Tuning a nanobody against a bacterial S4 domain protein

The target is a bacterial RNA-binding S4 domain-containing protein: MKLRVDIWLHRARIFKSRTQATEACKEGKIMIGEKFADAHDTVDAGAVIKIRMKGLYRTFRILEAADINLSKKDAPRMYEEITDEATAEKFRQIQESNKLWRESGKREQGGRPTKKDRRDIEKLRGR

The starting nanobody, numbered sequentially along its chain: QVQLVESGGGLVQPGRSLRLSCAASGYTLPILTMAWYRQAPGKQRELVASISSSGYTHYADSVKGRFTISRDNGKNTVYLQMNSLKPEDTAVYYCNVRGTPYWGQGTQVTVSS

The predicted pose of the binder on its target:
């Protein structure tokens, strides 16, 4: 059964909405095989797609080309990642770095202190 | 309760055939892709074949051309037709609904002269 790629990207939870999936196609971030995808292009099970994420292309084989609403836990069952190992390792390193950055920034309420926070810090130092 | 029941294994001579069956029940979400795995003594469980809900199939290189996976979506049942069996196909065969942590007891296939 064929399914539009923008719908599939949304159902697989690669994008939060179909609109975001459509925009990704327009921005040249989605390839079906060797060709850039239009949002209305269709895919079947077995299709290979490439998706640009954080400056890297990740490669997926579609297992389920169905318009079904799956939970966040189950949505990855619609595909198998087949990204080459070198690229996959780079992506994991970027994700780990981002996680550590967010955790280090929690005390600063989003990583940048407010004007009030800066005054409080400077007042403590001056005393 | 989630259940996976494999059947159809046995002892056969090289070059013979077996047909395995597996029924899945108790799942509350769409089954989607079903698969056969096998585990020989002292080895890790390995993928043998998979079939998507739409009928797309994938096979391990070691079984291509000899094994055929099929399914009956109305019964949530998957089959594995194993032709031209070889001693290296000896293993416990398990089915699994891909992406779920549930396993049955498996069915033993032994290929020996």
């Amino acid at each position: 059964m064929k399914l539009r790629v923008d719908i599939w990207l949304h159902r697989a939870r690669i994008f939060k909405s179909r609109t975001q999936a459509t925009e990704a196609c327009k921005e040249g971030k989605i390839m079906i095989g060797e060709k850039f995808a239009d949002a209305h292009d269709t895919v079947d099970a077995g299709a290979v797609i490439k998706i640009r994420m954080k400056g890297l292309y990740r490669t997926f084989r579609i297992l389920e080309a169905a318009d079904i609403n799956l939970s966040k836990k189950d949505a990855p069952r619609m595909y198998e990642e087949i990204t080459d190992e070198a690229t996959a390792e780079k992506f994991r390193q970027i994700q780990e770095s981002n996680k550590l950055w967010r955790e280090s920034g929690k005390r600063e309420q989003g990583g940048r202190p407010t004007k009030k926070d800066r005054r409080d810090i400077e007042k403590l130092r001056g005393r | 309760q989630v259940q996976l029941v494999e059947s159809g294994g046995g002892l056969v001579q090289p070059g013979r055939s077996l047909r395995l069956s597996c029924a899945a029940s108790g799942y509350t979400l769409p089954i989607l892709t079903m698969a056969w795995y096998r585990q020989a003594p002292g080895k890790q469980r390995e993928l043998v074949a998979s079939i998507s809900s739409s009928g797309y199939t994938h096979y391990a290189d070691s079984v291509k051309g000899r094994f055929t996976i099929s399914r009956d979506n109305g019964k949530n049942t998957v089959y594995l037709q194993m032709n031209s069996l070889k001693p290296e196909d000896t293993a416990v065969y398990y089915c699994n609904v891909r992406g779920t942590p549930y396993w049955g007891q498996g069915t033993q296939v032994t290929v020996s002269s």

Every verdict on binding, like every structure here, comes from a prediction rather than a measurement.

Problem: The nanobody's Leu32 rests against target Glu64, Leu70 and Arg77, its Ser52 grazes target Ala45, Leu63 and Glu64, and its Ser53 hydrogen-bonds to that glutamate. What do L32N, S52T and S53G do together?

Solution: They are predicted to impair binding severely, leaving no reliable pose. Losing both a hydrophobic side chain and a hydrogen-bonding hydroxyl may be responsible. The starting design remains the parent sequence, which changes only when a mutant outperforms it.

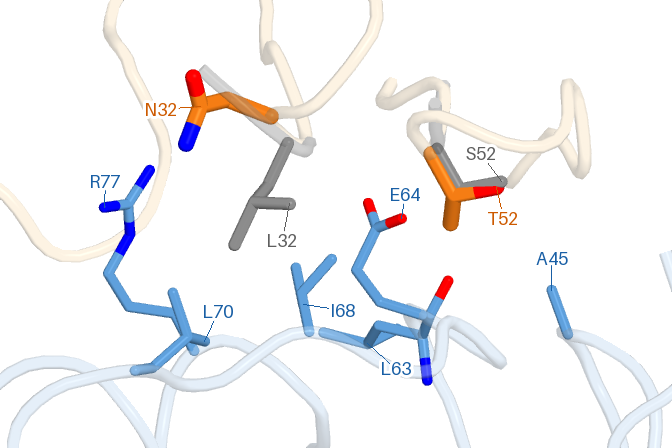
L32N and S52T, with old side chains gray, new ones orange, and target residues including Leu63, Glu64 and Arg77 blue. Only one of the repeated predictions is pictured each time, with dashes for its possible hydrogen bonds; some don't hold up in repeat predictions, and the text doesn't count them.

Problem: Binder Tyr56 covers target Ala45, Gly46 and Arg61, while binder Arg98 meets target Leu63 and bonds through its backbone to Arg77. What if Y56W and R98S join S52D, at the lightly engaged serine?

Solution: The combination is expected to hurt badly. With no trustworthy complex to inspect, the blame cannot be divided among the three.

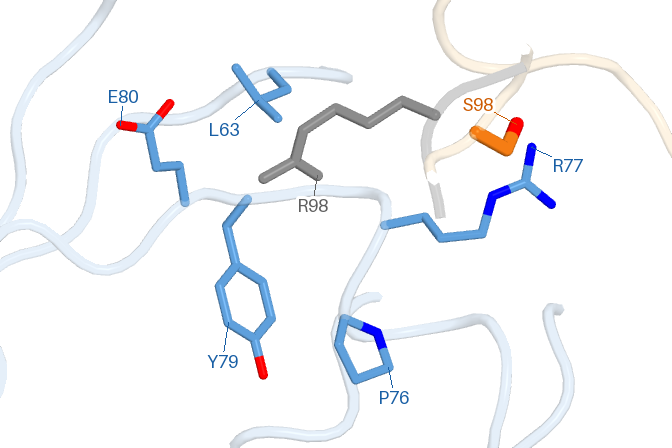
R98S near target Leu63, Arg77 and Glu80.

Problem: Binder Val97 only brushes target Arg77. How does V97P fare with L32V and S52Y, both at positions beside target Glu64?

Solution: The mutant is predicted to impair binding sharply, and its placement is uncertain. Proline removes a backbone hydrogen-bond donor and might distort the base of CDR3, though either other replacement could be the cause.

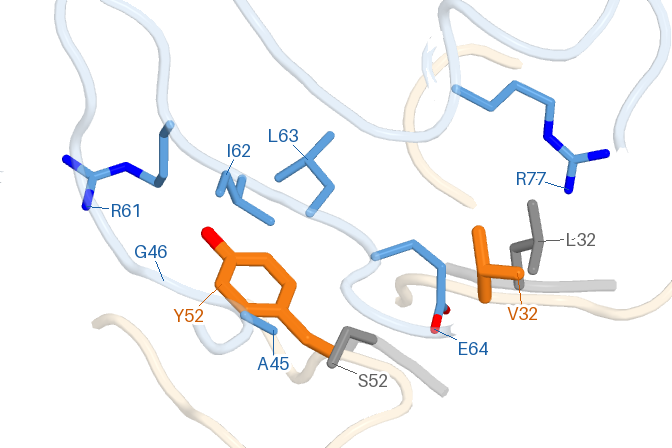
S52Y and L32V with target Ala45, Leu63, Glu64 and Arg77.

Problem: Binder Pro30 leans on target Leu70 and makes a backbone hydrogen bond to Arg77. What happens when P30V accompanies L32D and Y56W, at two other packing positions?

Solution: These replacements are expected to hurt greatly, and no convincing pose emerges. Burying a carboxylate next to target Glu64 is one plausible cost.

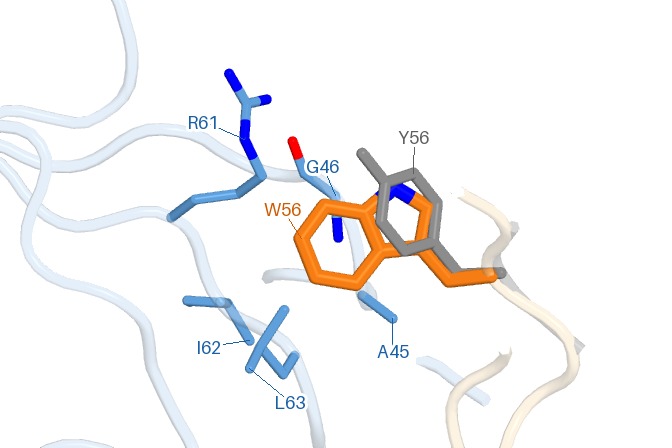
Y56W beside target Ala45, Gly46 and Arg61.

Problem: L32V shortens the side chain touching target Leu70, R98K alters the one against target Leu63, and S52D replaces a serine near target Glu64. What is their joint effect?

Solution: They are predicted to impair binding heavily, with no dependable contacts to read. Two replacements are conservative, but they still change shape, and the new aspartate may repel the glutamate.

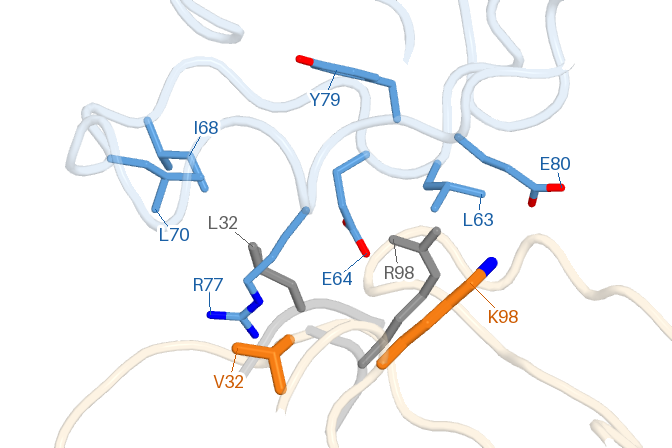
L32V and R98K among target Leu63, Glu64, Leu70 and Arg77.

Problem: Binder Thr33 holds target Glu64 through both backbone and side chain. What comes of T33F plus L32K and R98D, which replace two partners of target Arg77?

Solution: This set is expected to hurt a great deal and yields no credible complex. All three side chains change character, so no single cause stands out.

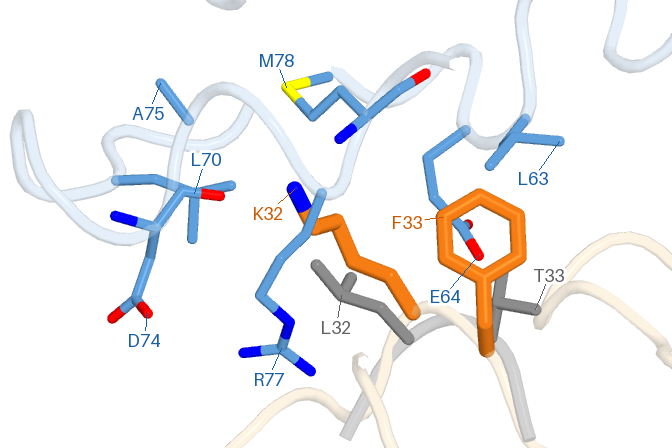
L32K and T33F near target Glu64, Leu70 and Arg77.

Problem: Gly99, in the binder's CDR3, makes only glancing contact with target Arg77. What does G99Q do alone?

Solution: In this parent sequence, it is predicted to impair binding drastically. The loop may struggle to accommodate a side chain in this setting, but there is no reliable pose to confirm that.

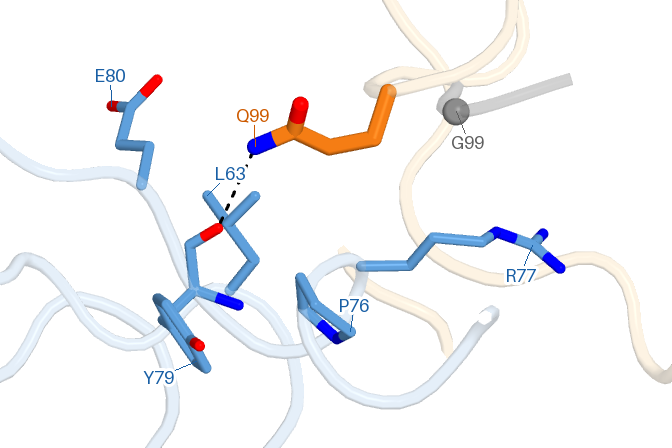
G99Q with target Pro76, Arg77 and Tyr79.

Problem: Binder Leu29 skims target Asp74 and Arg77. How does L29W work with S52K and S53P, which replace serines facing target Glu64?

Solution: Together they are expected to hurt severely, leaving the docking unresolved. Added bulk or a proline-constrained CDR2 could be at fault.

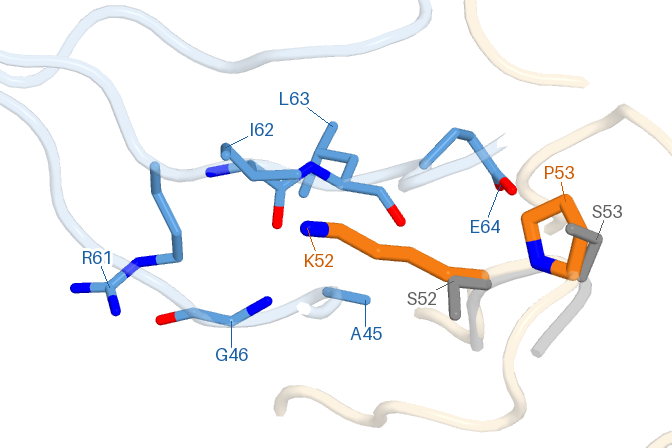
S52K and S53P beside target Ala45, Leu63 and Glu64.

Problem: What about L29D alone, which puts a negative charge at that CDR1 position near target Asp74 and Arg77?

Solution: It is predicted to impair binding. The new aspartate forms a salt bridge with target Lys73 but sits close to the negative Asp74. Binder Ser52 and Ser54 gain hydrogen bonds, while binder Thr33 loses its bonds to target Glu64. Repulsion and lost bonds probably outweigh the gains.

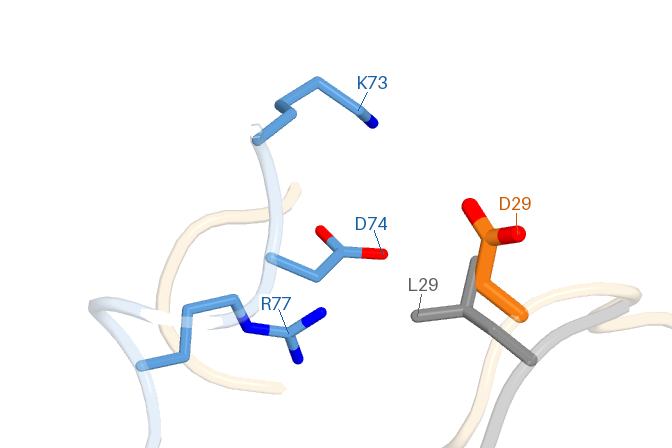
L29D with target Lys73, Asp74 and Arg77.

Problem: Binder Arg98 lies against target Leu63, with its backbone bonded to target Arg77. What does R98Y change?

Solution: This replacement is predicted to improve binding, and the mutant becomes the parent sequence. Tyrosine keeps both contacts and also packs against target Arg77, so a neutral ring probably suits this spot better than a second positive charge. Elsewhere in the binder, Tyr56 gains a hydrogen bond to target Arg61, Thr100 meets target Arg77, and Leu32 trades that arginine for target Ile68.

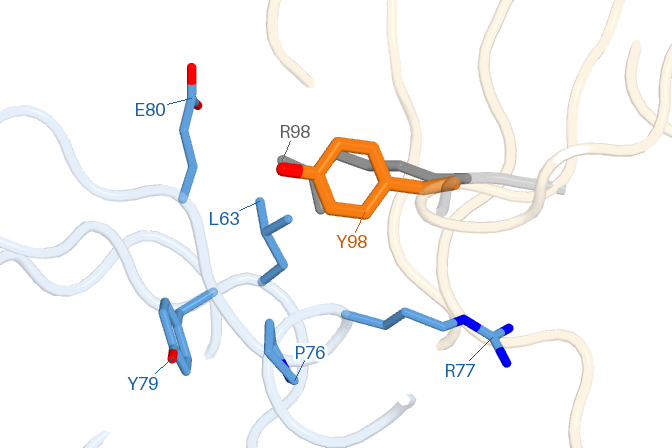
R98Y among target Leu63, Arg77 and Glu80.

Problem: Binder Tyr27 has no lasting target contact, and binder Leu29 and Gly99 lightly touch target Arg77. What follows from Y27F, L29D and G99Q?

Solution: They are expected to hurt substantially, and the pose becomes unreliable. Two were unfavorable alone in the starting design, so either may contribute.

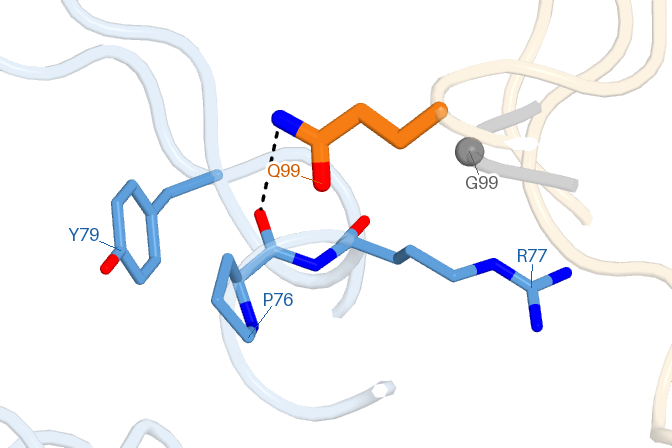
G99Q near target Pro76, Arg77 and Tyr79.

Problem: In the binder, Ser53 bonds twice to target Glu64, Gly99 grazes target Arg77, and Pro101 has no steady partner. How do S53K, G99Q and P101D fare?

Solution: The trio is predicted to improve binding and joins R98Y in the parent sequence. Binder Gln99 lies along target Arg77 and hydrogen-bonds to the backbone of target Tyr79. The new lysine keeps only the backbone bond to target Glu64, and the aspartate makes no lasting contact.

In CDR1, Pro30 gains packing against target Leu70 and Asp74, Leu32 returns from target Ile68 to Arg77, and Thr33 loses its bonds to target Glu64. Since earlier mutants with G99Q fared poorly, its value apparently depends on the surrounding sequence.

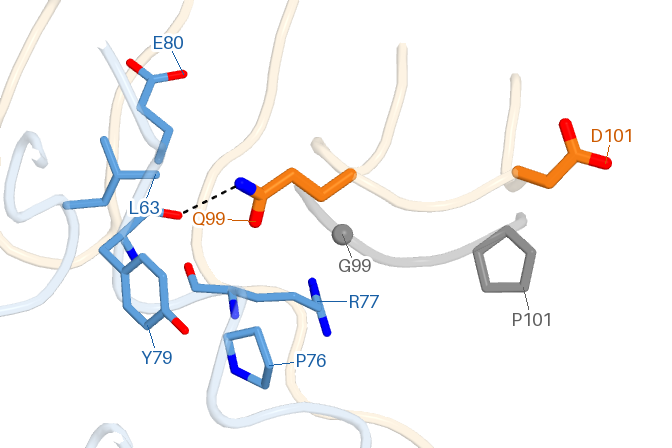
G99Q and P101D with target Arg77, Tyr79 and Glu80.

Problem: Binder Tyr98 now touches target Leu63 and hydrogen-bonds to Glu80. Target Glu64 is brushed by binder Thr33 and bonded to the backbone of binder Lys53. What do T33A, K53R and Y98F do?

Solution: They are predicted to impair binding greatly, with no settled pose. Phenylalanine lacks the hydroxyl for bonding to target Glu80, a plausible cause that this mutant does not isolate.

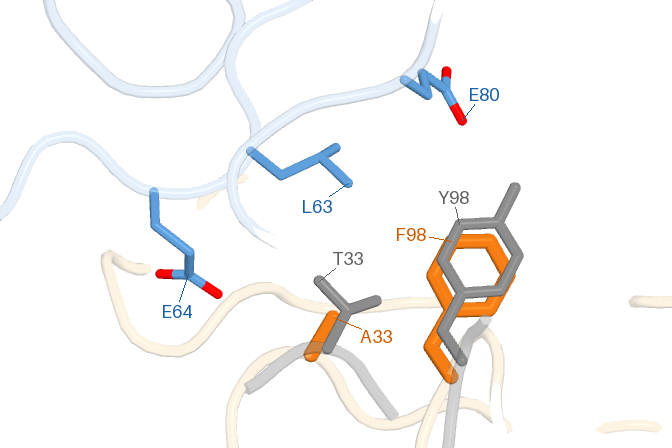
Y98F and T33A beside target Leu63, Glu64 and Glu80.

Problem: Binder Leu29 still sits loosely by target Asp74 and Arg77. How does L29D behave in the current parent sequence?

Solution: Again it is expected to hurt. The salt bridge to target Lys73 returns, as does the like charge beside Asp74. Binder Tyr98 loses target Leu63 and Glu80, and binder Gln99 loses its bond to target Tyr79, suggesting that the new charge disturbs the wider fit.

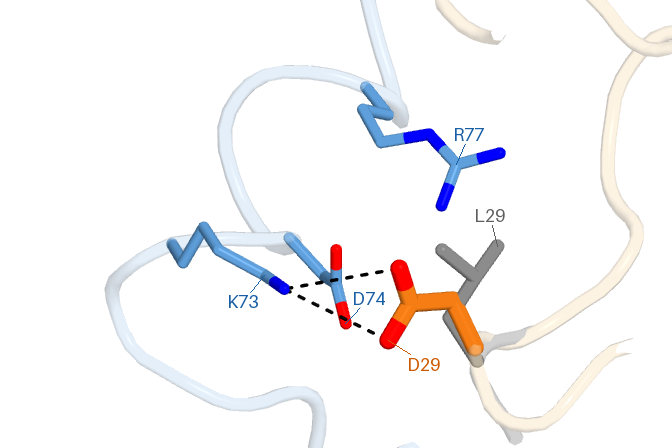
L29D near target Lys73, Asp74 and Arg77.

Problem: Binder Gln99 engages target Arg77 and the Tyr79 backbone. What does restoring glycine with Q99G do?

Solution: The reversal is predicted to impair binding severely, and no reliable pose survives. This isolates the glutamine as important in the present sequence, probably through those two contacts.

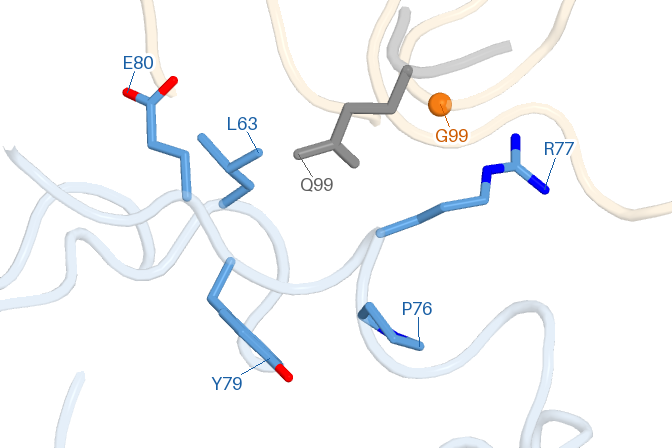
Q99G with target Pro76, Arg77 and Tyr79.

Problem: The backbone of binder Ile31 bonds to target Arg77, binder Gly55 has no regular partner, and binder Tyr56 spans target Ala45, Gly46, Arg61 and Leu63. What about I31P, G55L and Y56R?

Solution: These are expected to hurt badly, giving no believable complex. Proline could disrupt the backbone bond, and arginine could be repelled by target Arg61.

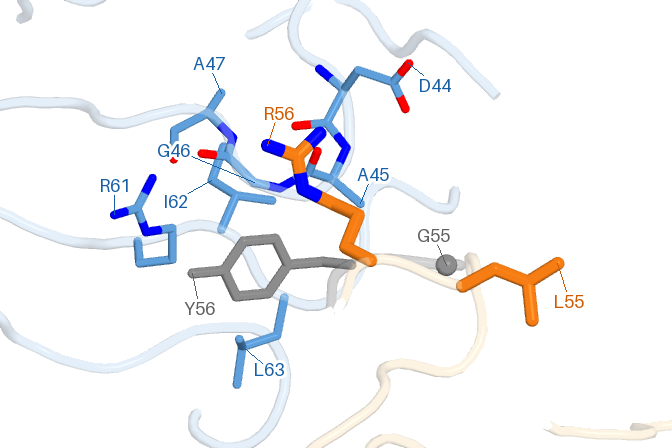
Y56R and G55L beside target Ala45, Gly46 and Arg61.

Problem: In the binder, Pro30 touches target Leu70, Asp74 and Arg77, Ser52 bonds to target Leu63, and Ser54 bonds to target Glu64 and Ala65. What results from P30L, S52T and S54L?

Solution: The mutant is predicted to impair binding sharply and cannot be placed with confidence. Leucine cannot supply serine's side-chain hydrogen bonds, and the larger residues may crowd CDR2.

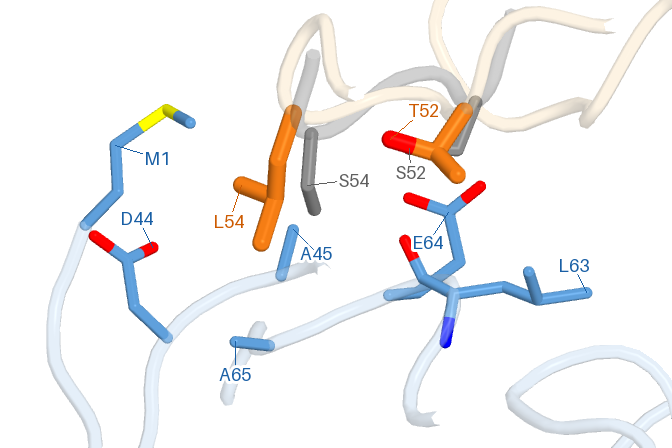
S54L and S52T near target Leu63, Glu64 and Ala65.

Problem: Binder Leu32 contacts target Glu64 and Arg77. What if L32P comes with S52R and S54N, replacing the same two hydrogen-bonding serines?

Solution: The set is expected to hurt heavily, with no dependable pose. A constrained CDR1 or an overfilled CDR2 contact might explain it.

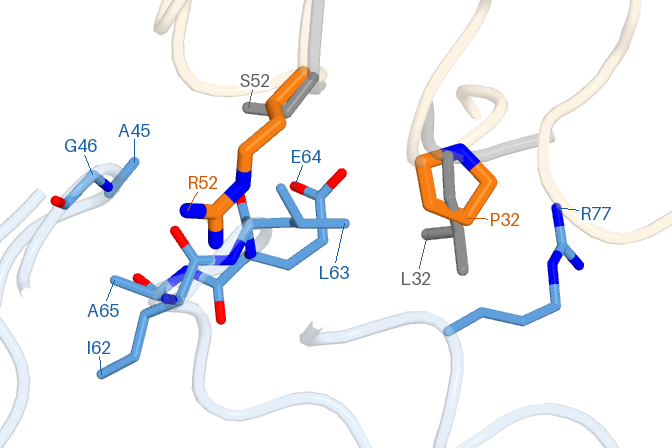
L32P and S52R with target Leu63, Glu64 and Arg77.

The best design carries S53K, R98Y, G99Q and P101D, has a confidently modelled interface, and is predicted to bind far better than the start: QVQLVESGGGLVQPGRSLRLSCAASGYTLPILTMAWYRQAPGKQRELVASISKSGYTHYADSVKGRFTISRDNGKNTVYLQMNSLKPEDTAVYYCNVYQTDYWGQGTQVTVSS

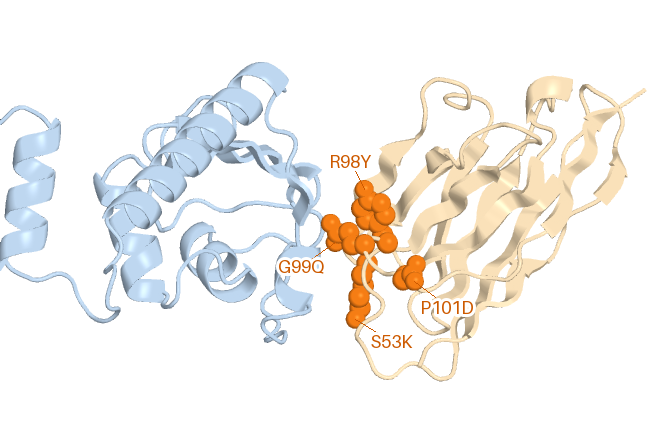
The final complex, with the target pale blue, the binder pale orange, and the side chains from S53K, R98Y, G99Q and P101D as orange spheres.

The predictions favor a binder that holds the target at both Arg77 and the stretch from Leu63 to Ala65. In CDR1, Pro30 and Ile31 offer backbone hydrogen bonds to that arginine, while Leu32 supplies hydrophobic packing. In CDR2, the small hydroxyl-bearing Ser52 and Ser54 and the backbone of Lys53 bond along that stretch, and the aromatic Tyr56 covers the patch around target Gly46 and Arg61. These preferences are tentative, because those positions changed only in combinations.

The clearest evidence is in CDR3. The predictions favor tyrosine over arginine at binder position 98, with its ring on target Leu63 and its hydroxyl toward Glu80. They favor glutamine at 99, beside Thr100 on target Arg77, but only in the design that also carries Lys53, Tyr98 and Asp101. They argue against aspartate at binder position 29 despite its salt bridge and, less directly, against new prolines in the contact loops, polar replacements for binder Leu32, and larger side chains at binder positions 52 and 54.